The target is a TfoX N-terminal domain-containing protein from Actinomycetes, possibly just one domain of it.

Target sequence: MAYDEQLAARVRELVPPGTAETRMFGGLAFMVNTHMALSLSGDGLLVRVDDPEAAAARGAEEMRMGERVMTGFMRVPAAALATDDALAGWVGPAVAEAQATPPKVRKTPKTPRRPKGSDKNG

Starting nanobody, numbered sequentially along the chain: QVQLQESGGGLVQAGGSLRLSCKASGITVSSYNMTWYRQAPGKERELVALIYSSGTTFTVDSVKGRFTISRDNVQNTVYLEMNNLKPEDTAVYYCNAWRASSGADYWGQGTQVTVSS

This is the structural model for those sequences.
């Protein structure tokens, strides 16, 4: 029922402003452009991928939900997330893929930013 | 005050090349995550390339092998080198500097890239 809070903090540094967080099945999902880019459960990540073979060569694993394979996502075990560079290598592509996918039924403003208030520096 | 100034856009023939620059003042680019976005008329703004403060880079599949993001910390500038340009690359390109820990989210005014067929 929990997710790795330290891993979540590391992921937060790597997702762009406006990324929403949603609790799901005891994990934490990062939503970009209305799409799940990645989620945390246990000590690893579930990440959106565009090339499962390349991801598998980098240590990602097929994700199963019961008998079915979760298409478009792969599991990255904690061992593959040890350094910030390794984590960025998984988070960046997942965010970009979700960002590039058209939002569901949503006509948002043309600015992708989500400031936490007024921009104090600009 | 923080300013990001894009330059290097223009009109170019399909198959041509451009290099966009994003010169920053008021921040050190190596301390921020830097993103190039583009927006074509009537379309949502989309991420094109990203360089994290660590130096790790990513480009989206639609431009992979054609566009390269890079950073010059001495000139405090981020670049987008665009090769083999296609008409579908026509857009306004925006530089974005962001850092989640501080809530920073700075944007330039954009530079127009127009690729004629």
């Amino acid at each position: 029922m929990a997710y790795d809070e330290q891993l979540a903090a590391r992921v937060r540094e790597l997702v762009p402003p406006g990324t929403a967080e949603t609790r799901m099945f005891g994990g934490l999902a990062f939503m970009v452009n209305t799409h799940m880019a990645l989620s945390l459960s246990g000590d690893g990540l579930l990440v959106r991928v565009d090339d499962p073979e390349a991801a598998a060569a980098r240590g990602a694993e097929e994700m199963r939900m019961g008998e079915r394979v979760m298409t478009g996502f792969m599991r990255v075990p904690a061992a593959a997330l040890a350094t910030d560079d390794a984590l960025a290598g998984w988070v960046g592509p997942a965010v970009a893929e979700a960002q590039a996918t058209p939002p569901k039924v949503r006509k948002t403003p043309k600015t992708p930013r989500r400031p936490k208030g007024s921009d104090k520096n600009g | 005050q923080v300013q990001l100034q894009e330059s290097g856009g223009g009109l170019v023939q399909a198959g041509g090349s451009l290099r966009l620059s994003c010169k920053a003042s008021g921040i050190t680019v190596s301390s921020y995550n830097m993103t190039w976005y583009r927006q074509a008329p009537g379309k949502e703004r989309e991420l094109v390339a990203l360089i994290y403060s660590s130096g790790t880079t990513f480009t989206v599949d639609s431009v992979k092998g054609r566009f390269t993001i890079s950073r010059d910390n001495v000139q405090n500038t981020v670049y987008l080198e665009m090769n083999n340009l296609k008409p579908e690359d026509t857009a306004v390109y925006y530089c974005n500097a962001w850092r989640a820990s501080s809530g920073a989210d700075y944007w330039g005014q954009g530079t127009q890239v127009t690729v004629s067929s």

All the structures and binding outcomes here come from computation, and none has been measured.

Our first trial makes two substitutions in the nanobody, tyrosine 52 to isoleucine and tyrosine 106 to lysine. Scored against the starting design, our baseline, the variant is predicted to bind far worse. Tyr52, in CDR2, hydrogen-bonds to the backbone of the target's Leu14 and rests against Leu14, Ala88 and Gly92, while Tyr106, in CDR3, only grazes the target's Asp119. The variant has no reliable pose. Losing Tyr52 is the likelier cause, but we cannot separate the two.

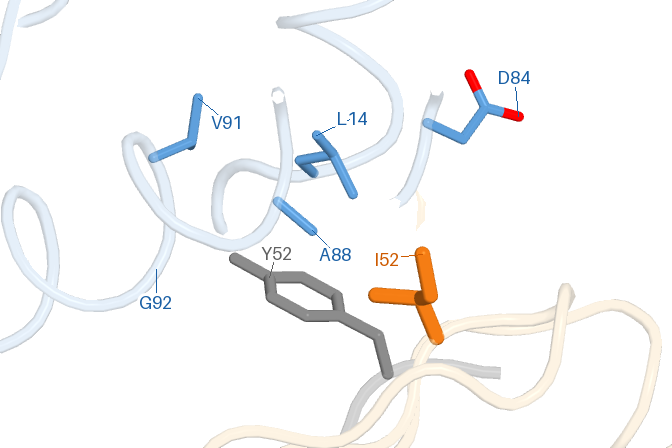
Tyrosine 52 to isoleucine near the target's Leu14, Ala88 and Gly92, with the old side chain gray, the new one orange and target residues blue. Each close-up shows one of several predicted models, with close polar atoms joined by dashes; the text follows the consensus of the predictions, so the two can differ.

In the second trial, changing serine 101 to isoleucine in CDR3 sharply decreases the predicted affinity. The serine makes a backbone hydrogen bond to the target's Glu13, whereas isoleucine hardly reaches that residue. A side chain that branches so near the backbone may hold the loop in a less useful shape.

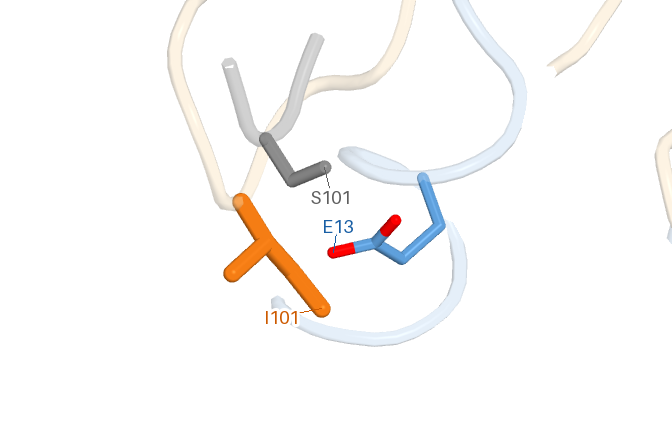
Serine 101 to isoleucine, beside the target's Glu13.

The third trial is serine 54 to tyrosine, in CDR2, and predicted binding goes down. Serine just brushes the target's Asp85. Tyrosine lies against Leu14, Asp84, Asp85 and Ala88 and hydrogen-bonds to the Asp84 backbone, but the pose moves. Making room for the ring may cost more than these contacts return.

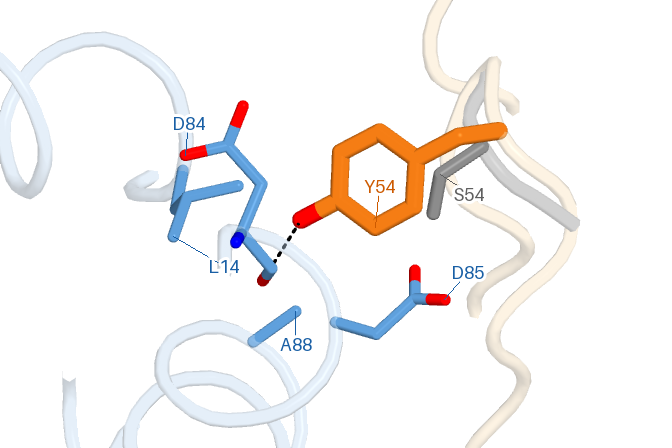
Serine 54 to tyrosine, with the target's Leu14, Asp84, Asp85 and Ala88.

The fourth variant, tryptophan 98 to tyrosine, shows reduced binding in the prediction. Trp98, in CDR3, spreads across the target's Leu14, Val15, Pro16 and Pro17, a nonpolar stretch well suited to a broad ring. Tyrosine keeps only Pro17. As the pose shifts, the binder's Ala100 gains contact with the target's Arg12, and both Ala100 and Ser101 gain hydrogen bonds to Glu13, apparently too little compensation.

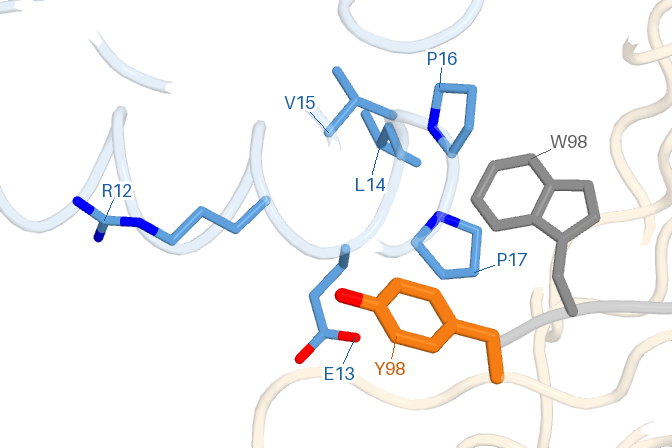
Tryptophan 98 to tyrosine, along the target's Arg12 through Pro17.

In the fifth trial we score alanine 100 to tyrosine, also in CDR3, and its predicted binding is judged better. Alanine touches only the target's Glu13; in an adjusted pose, tyrosine lies against both Arg12 and Glu13. A flat ring can cover the long carbon stems of these charged side chains, which plausibly explains the gain. This variant becomes the baseline.

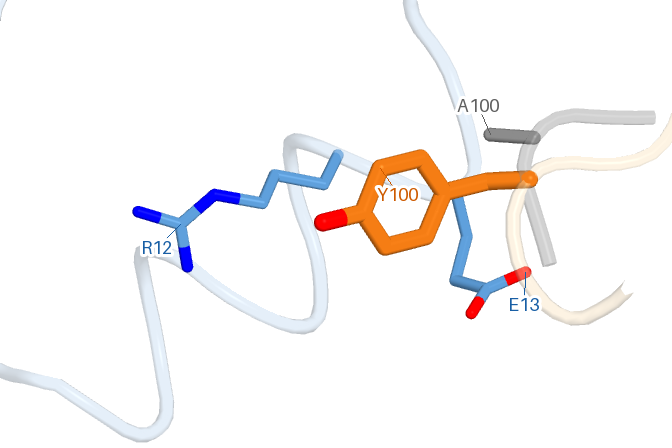
Alanine 100 to tyrosine, with the target's Arg12 and Glu13.

In the sixth trial, serine 101 to leucine increases the modelled affinity. Ser101 by now only skims the target's Glu13, while leucine settles against Arg12. The pose moves again: the binder's framework Tyr37 hydrogen-bonds to the target's Gln99, the binder's Arg99 forms a salt bridge with Glu13, and Tyr100 trades Glu13 for Val15. Leucine branches farther out than isoleucine and may fit more easily, although isoleucine was tried without Tyr100. We carry Leu101 forward.

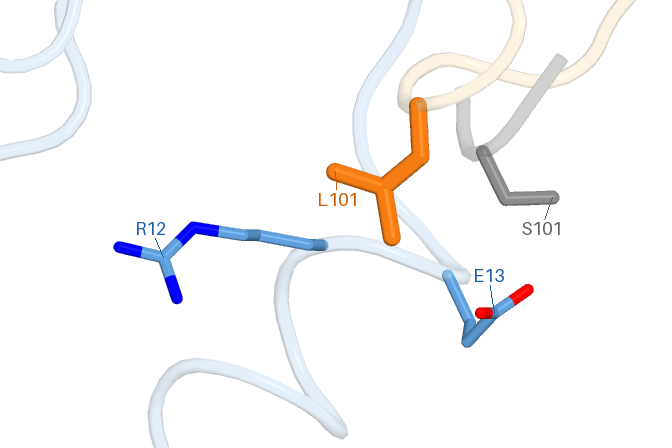
Serine 101 to leucine near the target's Arg12 and Glu13, with the old binder laid onto the new pose.

For the seventh trial, threonine 56 to leucine in CDR2, computed binding drops. Threonine hydrogen-bonds to the target's Asp85 and touches Ala88. Leucine contacts both in a shifted pose but cannot make that bond, so it probably leaves a carboxylate covered without a polar partner.

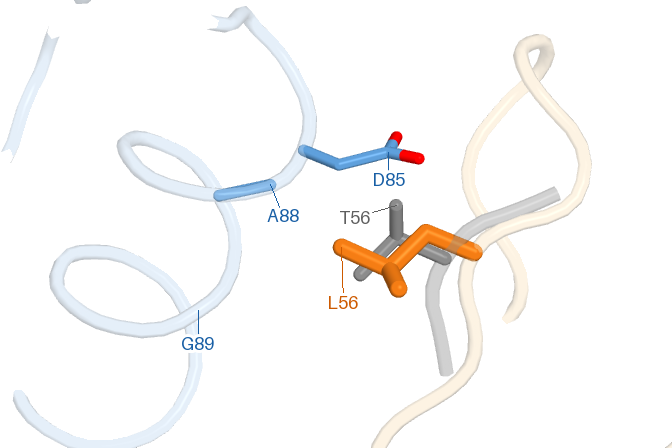
Threonine 56 to leucine, with the target's Asp85, Ala88 and Gly89.

The eighth variant, serine 54 to arginine, shows greatly reduced predicted binding. Serine has no consistent target contact in this baseline. Arginine reaches the target's Asp84 and forms a salt bridge, so the new contacts do not explain the loss. As with tyrosine, though, the pose shifts, suggesting that this position accommodates bulk poorly.

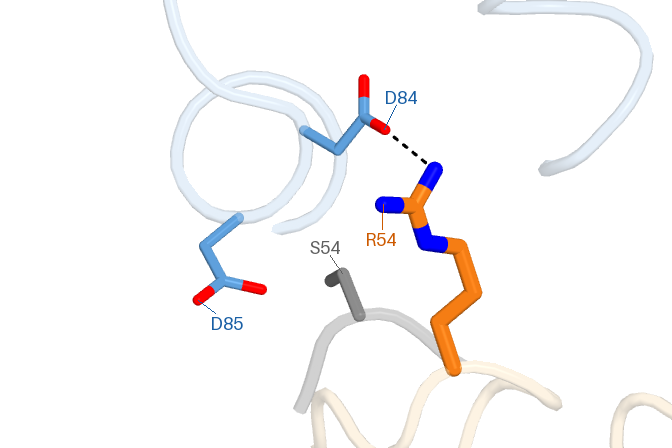
Serine 54 to arginine, near the target's Asp84 and Asp85.

The ninth trial pairs tryptophan 98 to phenylalanine with arginine 99 to lysine, and the prediction judges it far worse. The baseline has Trp98 over the target's Leu14 to Pro17 and Arg99 bridging to Glu13; the variant cannot be placed with confidence. Both substitutions look conservative, but the smaller ring may cover too little. Neither can be blamed individually.

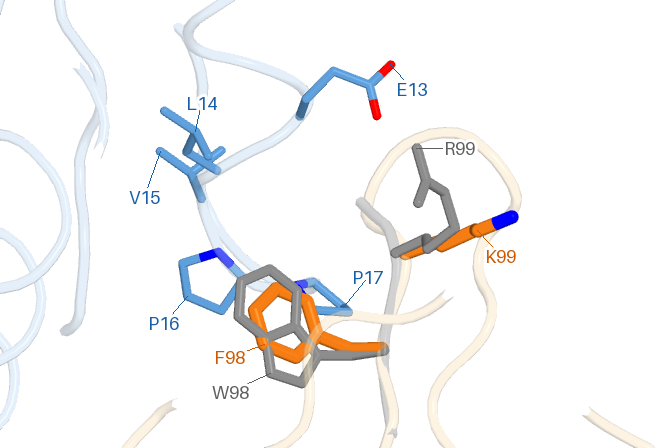
Tryptophan 98 to phenylalanine and arginine 99 to lysine, laid onto the earlier pose beside the target's Glu13 through Pro17.

In the tenth trial, alanine 104 to tyrosine in CDR3 greatly lowers the predicted affinity. Alanine makes only glancing contact with the target's Pro17, and with tyrosine no dependable pose emerges. The ring might crowd the interface or disturb the loop, but we have no new contacts to tell us.

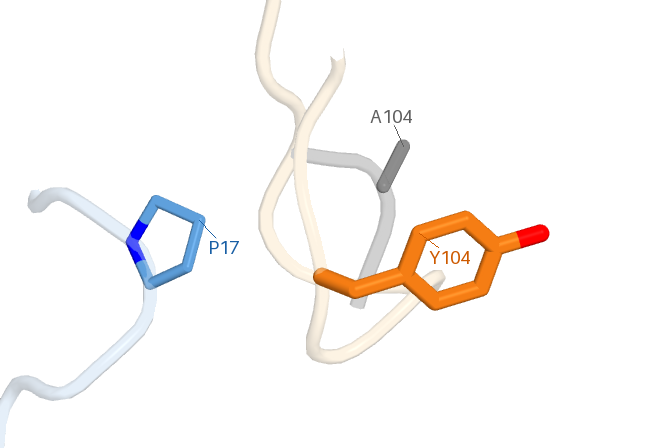
Alanine 104 to tyrosine, laid onto the earlier pose beside the target's Pro17.

The eleventh trial combines asparagine 33 to lysine with tryptophan 98 to alanine, and predicted binding falls steeply. Asn33, in CDR1, hydrogen-bonds to the backbone of the target's Glu13, right beside the stretch that Trp98 covers. Lysine is much longer than asparagine, and alanine has no ring at all. The pose becomes uncertain, and either substitution could be responsible.

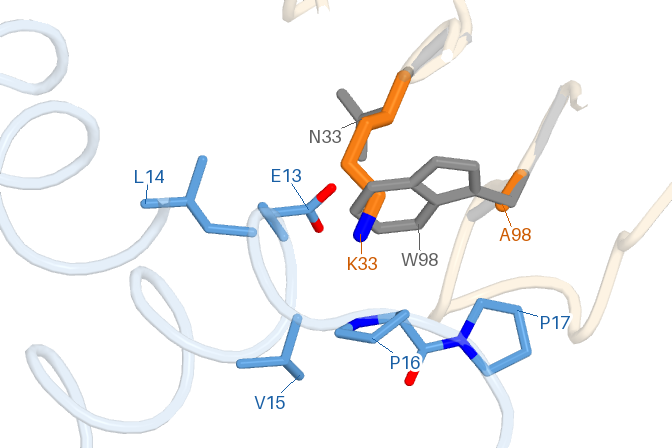
Tryptophan 98 to alanine and asparagine 33 to lysine, laid onto the earlier pose beside the target's Glu13 through Pro17.

The twelfth variant, tryptophan 98 to glutamine, shows much weaker modelled binding. Once again there is no trustworthy pose, and this time the substitution stands alone. A flexible, polar amide seems a poor replacement for a rigid ring on the target's leucine, valine and two prolines.

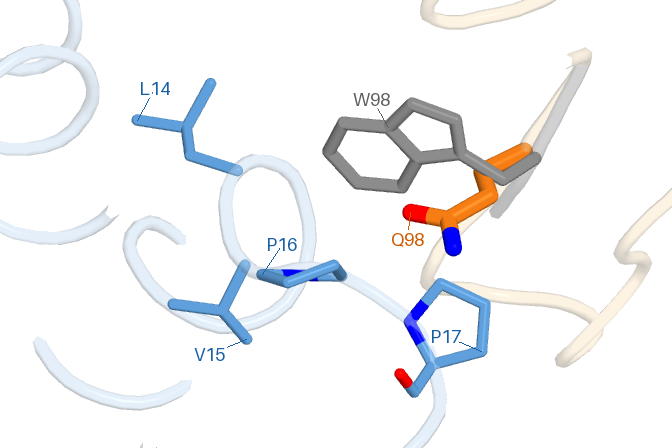
Tryptophan 98 to glutamine, laid onto the earlier pose beside the target's Leu14, Val15, Pro16 and Pro17.

In the thirteenth trial we score asparagine 33 to aspartate together with leucine 101 to valine, and predicted binding comes out far worse. The pose shifts, and Asp33 loses the hydrogen bond to the target's Glu13 backbone; a carboxylate lacks the amide's donor and brings negative charge near a glutamate. The shorter Val101 only brushes Arg12 and Glu13, where leucine sat against Arg12. Both losses may contribute.

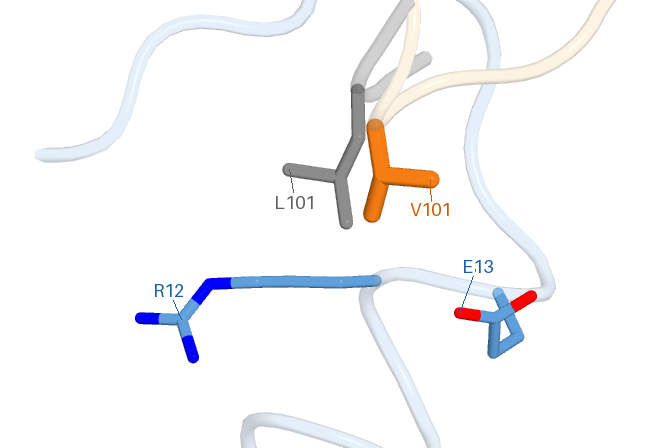
Leucine 101 to valine near the target's Arg12 and Glu13, with the old binder laid onto the new pose.

The fourteenth trial revisits tryptophan 98 to tyrosine, now alongside Tyr100 and Leu101, and it cuts the computed affinity severely. Again, of the target's Leu14 to Pro17, tyrosine holds only Pro17. The pose also moves, Tyr100 loses the target's Val15 and Pro16, and Tyr37 loses its hydrogen bond to Gln99. Tryptophan thus appears to position other binder residues too.

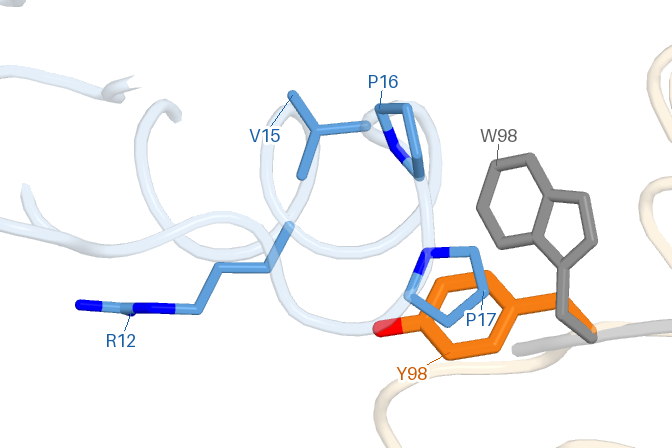
Tryptophan 98 to tyrosine near the target's Arg12, Val15, Pro16 and Pro17, with the old binder laid onto the new pose.

The fifteenth trial joins threonine 56 to histidine with arginine 99 to leucine, and predicted binding goes up. The pose shifts, and histidine retains the hydrogen bond to the target's Asp85 and the contact with Ala88 while also resting against Asp85. It offers both bulk and a polar group, where leucine at position 56 offered only bulk. Leu99 gives up the salt bridge to Glu13 and merely grazes Pro17, so that bridge is dispensable here. We cannot divide the credit, and both substitutions enter the baseline.

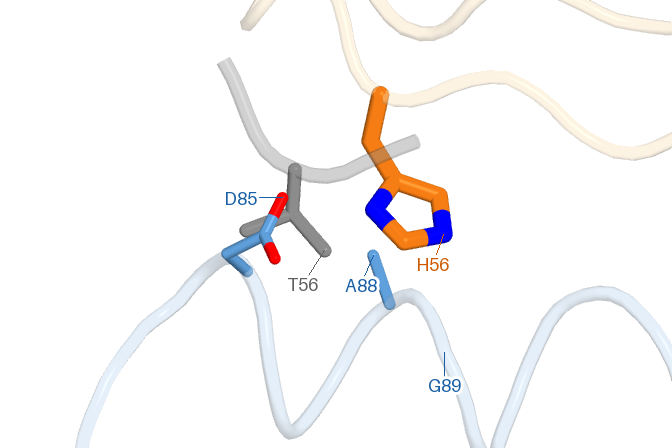
Threonine 56 to histidine, with the target's Asp85, Ala88 and Gly89.

The sixteenth variant, histidine 56 to threonine plus tyrosine 100 to alanine, shows greatly reduced binding in the model. In the baseline, Tyr100 lies against the target's Arg12, Val15, Pro16 and Thr19 and hydrogen-bonds to Glu21; alanine contacts only Glu13. Thr56 keeps Ala88 but misses Asp85. In the shifted pose, Leu101 also leaves Arg12 and Tyr37 loses its bond to Gln99. These contacts seem interdependent, though neither reversal is isolated.

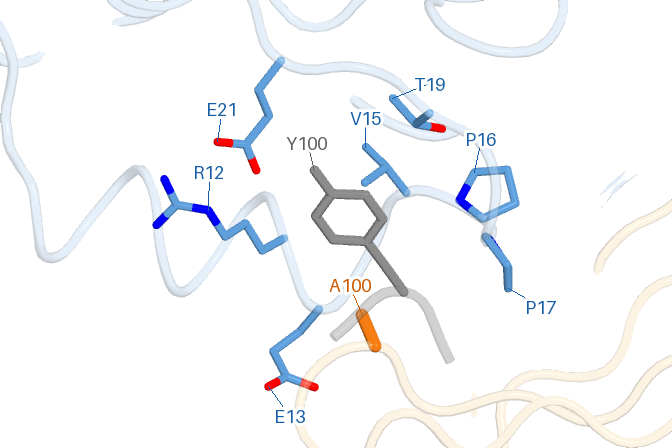
Tyrosine 100 to alanine, with the target's Arg12, Glu13, Val15, Pro16, Thr19 and Glu21.

In the seventeenth trial we score tyrosine 52 to phenylalanine, and its predicted binding is judged worse. The ring still meets the target's Leu14 and Ala88 and adds Gly92, while the binder's His56 picks up Gly89. What disappears is the hydrogen bond to the Leu14 backbone, which suggests that the hydroxyl is worth more than the added packing.

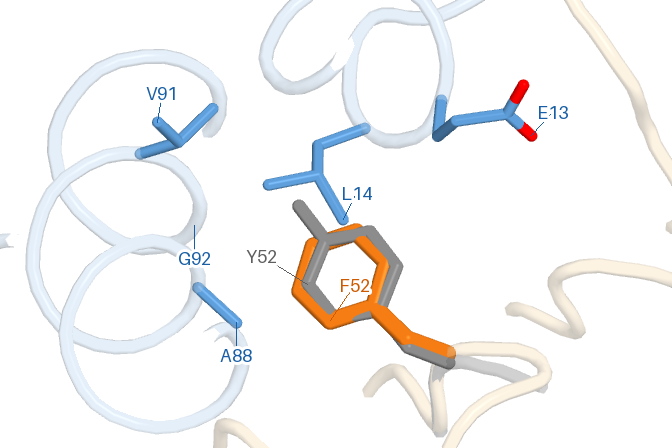
Tyrosine 52 to phenylalanine, with the target's Leu14, Ala88, Val91 and Gly92.

In the eighteenth trial, tryptophan 98 to valine with alanine 104 to phenylalanine markedly decreases the expected affinity. One removes the ring covering the target's Leu14 to Pro17, and the other adds a ring where alanine scarcely meets Pro17. No convincing pose results. Each resembles an earlier unfavorable substitution, so both are suspects.

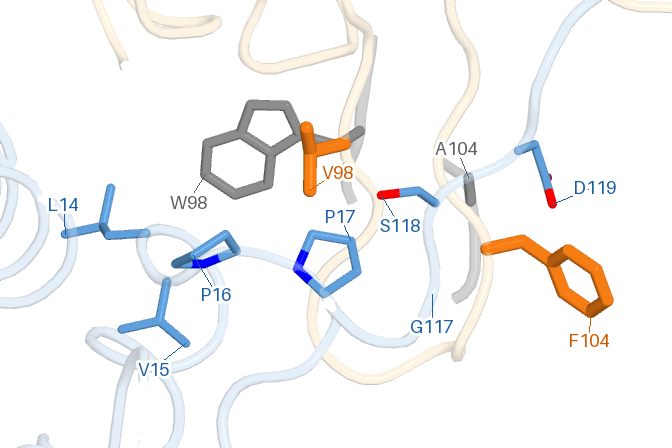
Tryptophan 98 to valine and alanine 104 to phenylalanine, laid onto the earlier pose beside the target's Leu14 through Pro17 and Gly117 through Asp119.

For the nineteenth trial, leucine 101 to aspartate, predicted binding goes far down. We might imagine aspartate pairing with the target's Arg12, which leucine lies against. Instead it sits near Glu13, so a packing contact is exchanged for likely repulsion between two negative charges.

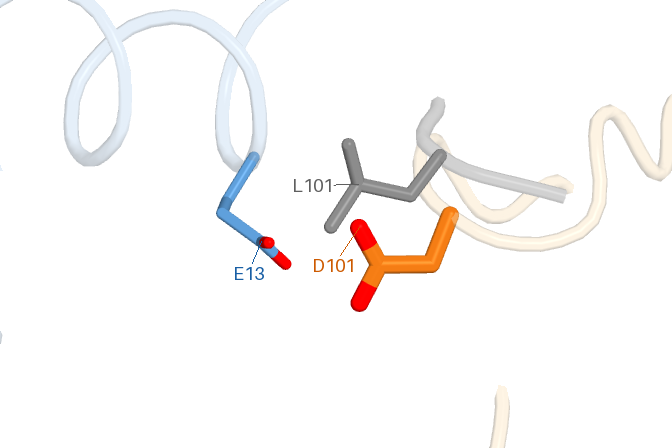
Leucine 101 to aspartate near the target's Glu13, with the old binder laid onto the new pose.

The best design overall is therefore that of the fifteenth trial, with His56, Leu99, Tyr100 and Leu101. It is predicted to bind far better than the start, and its interface is modelled with confidence.

Final sequence: QVQLQESGGGLVQAGGSLRLSCKASGITVSSYNMTWYRQAPGKERELVALIYSSGHTFTVDSVKGRFTISRDNVQNTVYLEMNNLKPEDTAVYYCNAWLYLSGADYWGQGTQVTVSS

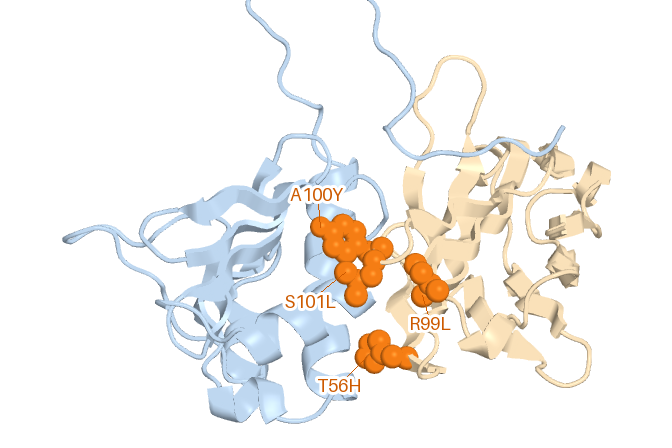
The final complex, with the target pale blue, the binder pale orange and the side chains that differ from the start as orange spheres.

So what does this target want? The predictions favor broad coverage of its Arg12 to Pro17 stretch, where a helix runs into a loop. That means tryptophan at binder position 98, a tyrosine at 100 that also reaches the target's Glu21, and leucine at 101 against Arg12. They favor hydrogen bonds to the target's backbone too, from Tyr52 to Leu14 and probably from Asn33 to Glu13. At binder position 56, they lean toward a side chain such as histidine that can both pack and hydrogen-bond to the target's Asp85.

Around this core, the binder's Phe58 rests on the target's Gly92, Pro93 and Ala96, Tyr37 bonds to Gln99, and Asp105 meets Pro17, although none of these was varied. Nor was the binder's Asp61, which remains near the like-charged Asp50 of the target.

The predictions disfavor shrinking Trp98, removing the hydroxyl of Tyr52, adding bulk at 54 or 104, putting plain leucine at 56, and placing negative charge near the target's Glu13. Branching close to the backbone at 101 also looks risky. A salt bridge is no guarantee: the one from binder position 54 comes with weaker predicted binding, and the best design does without the one from position 99.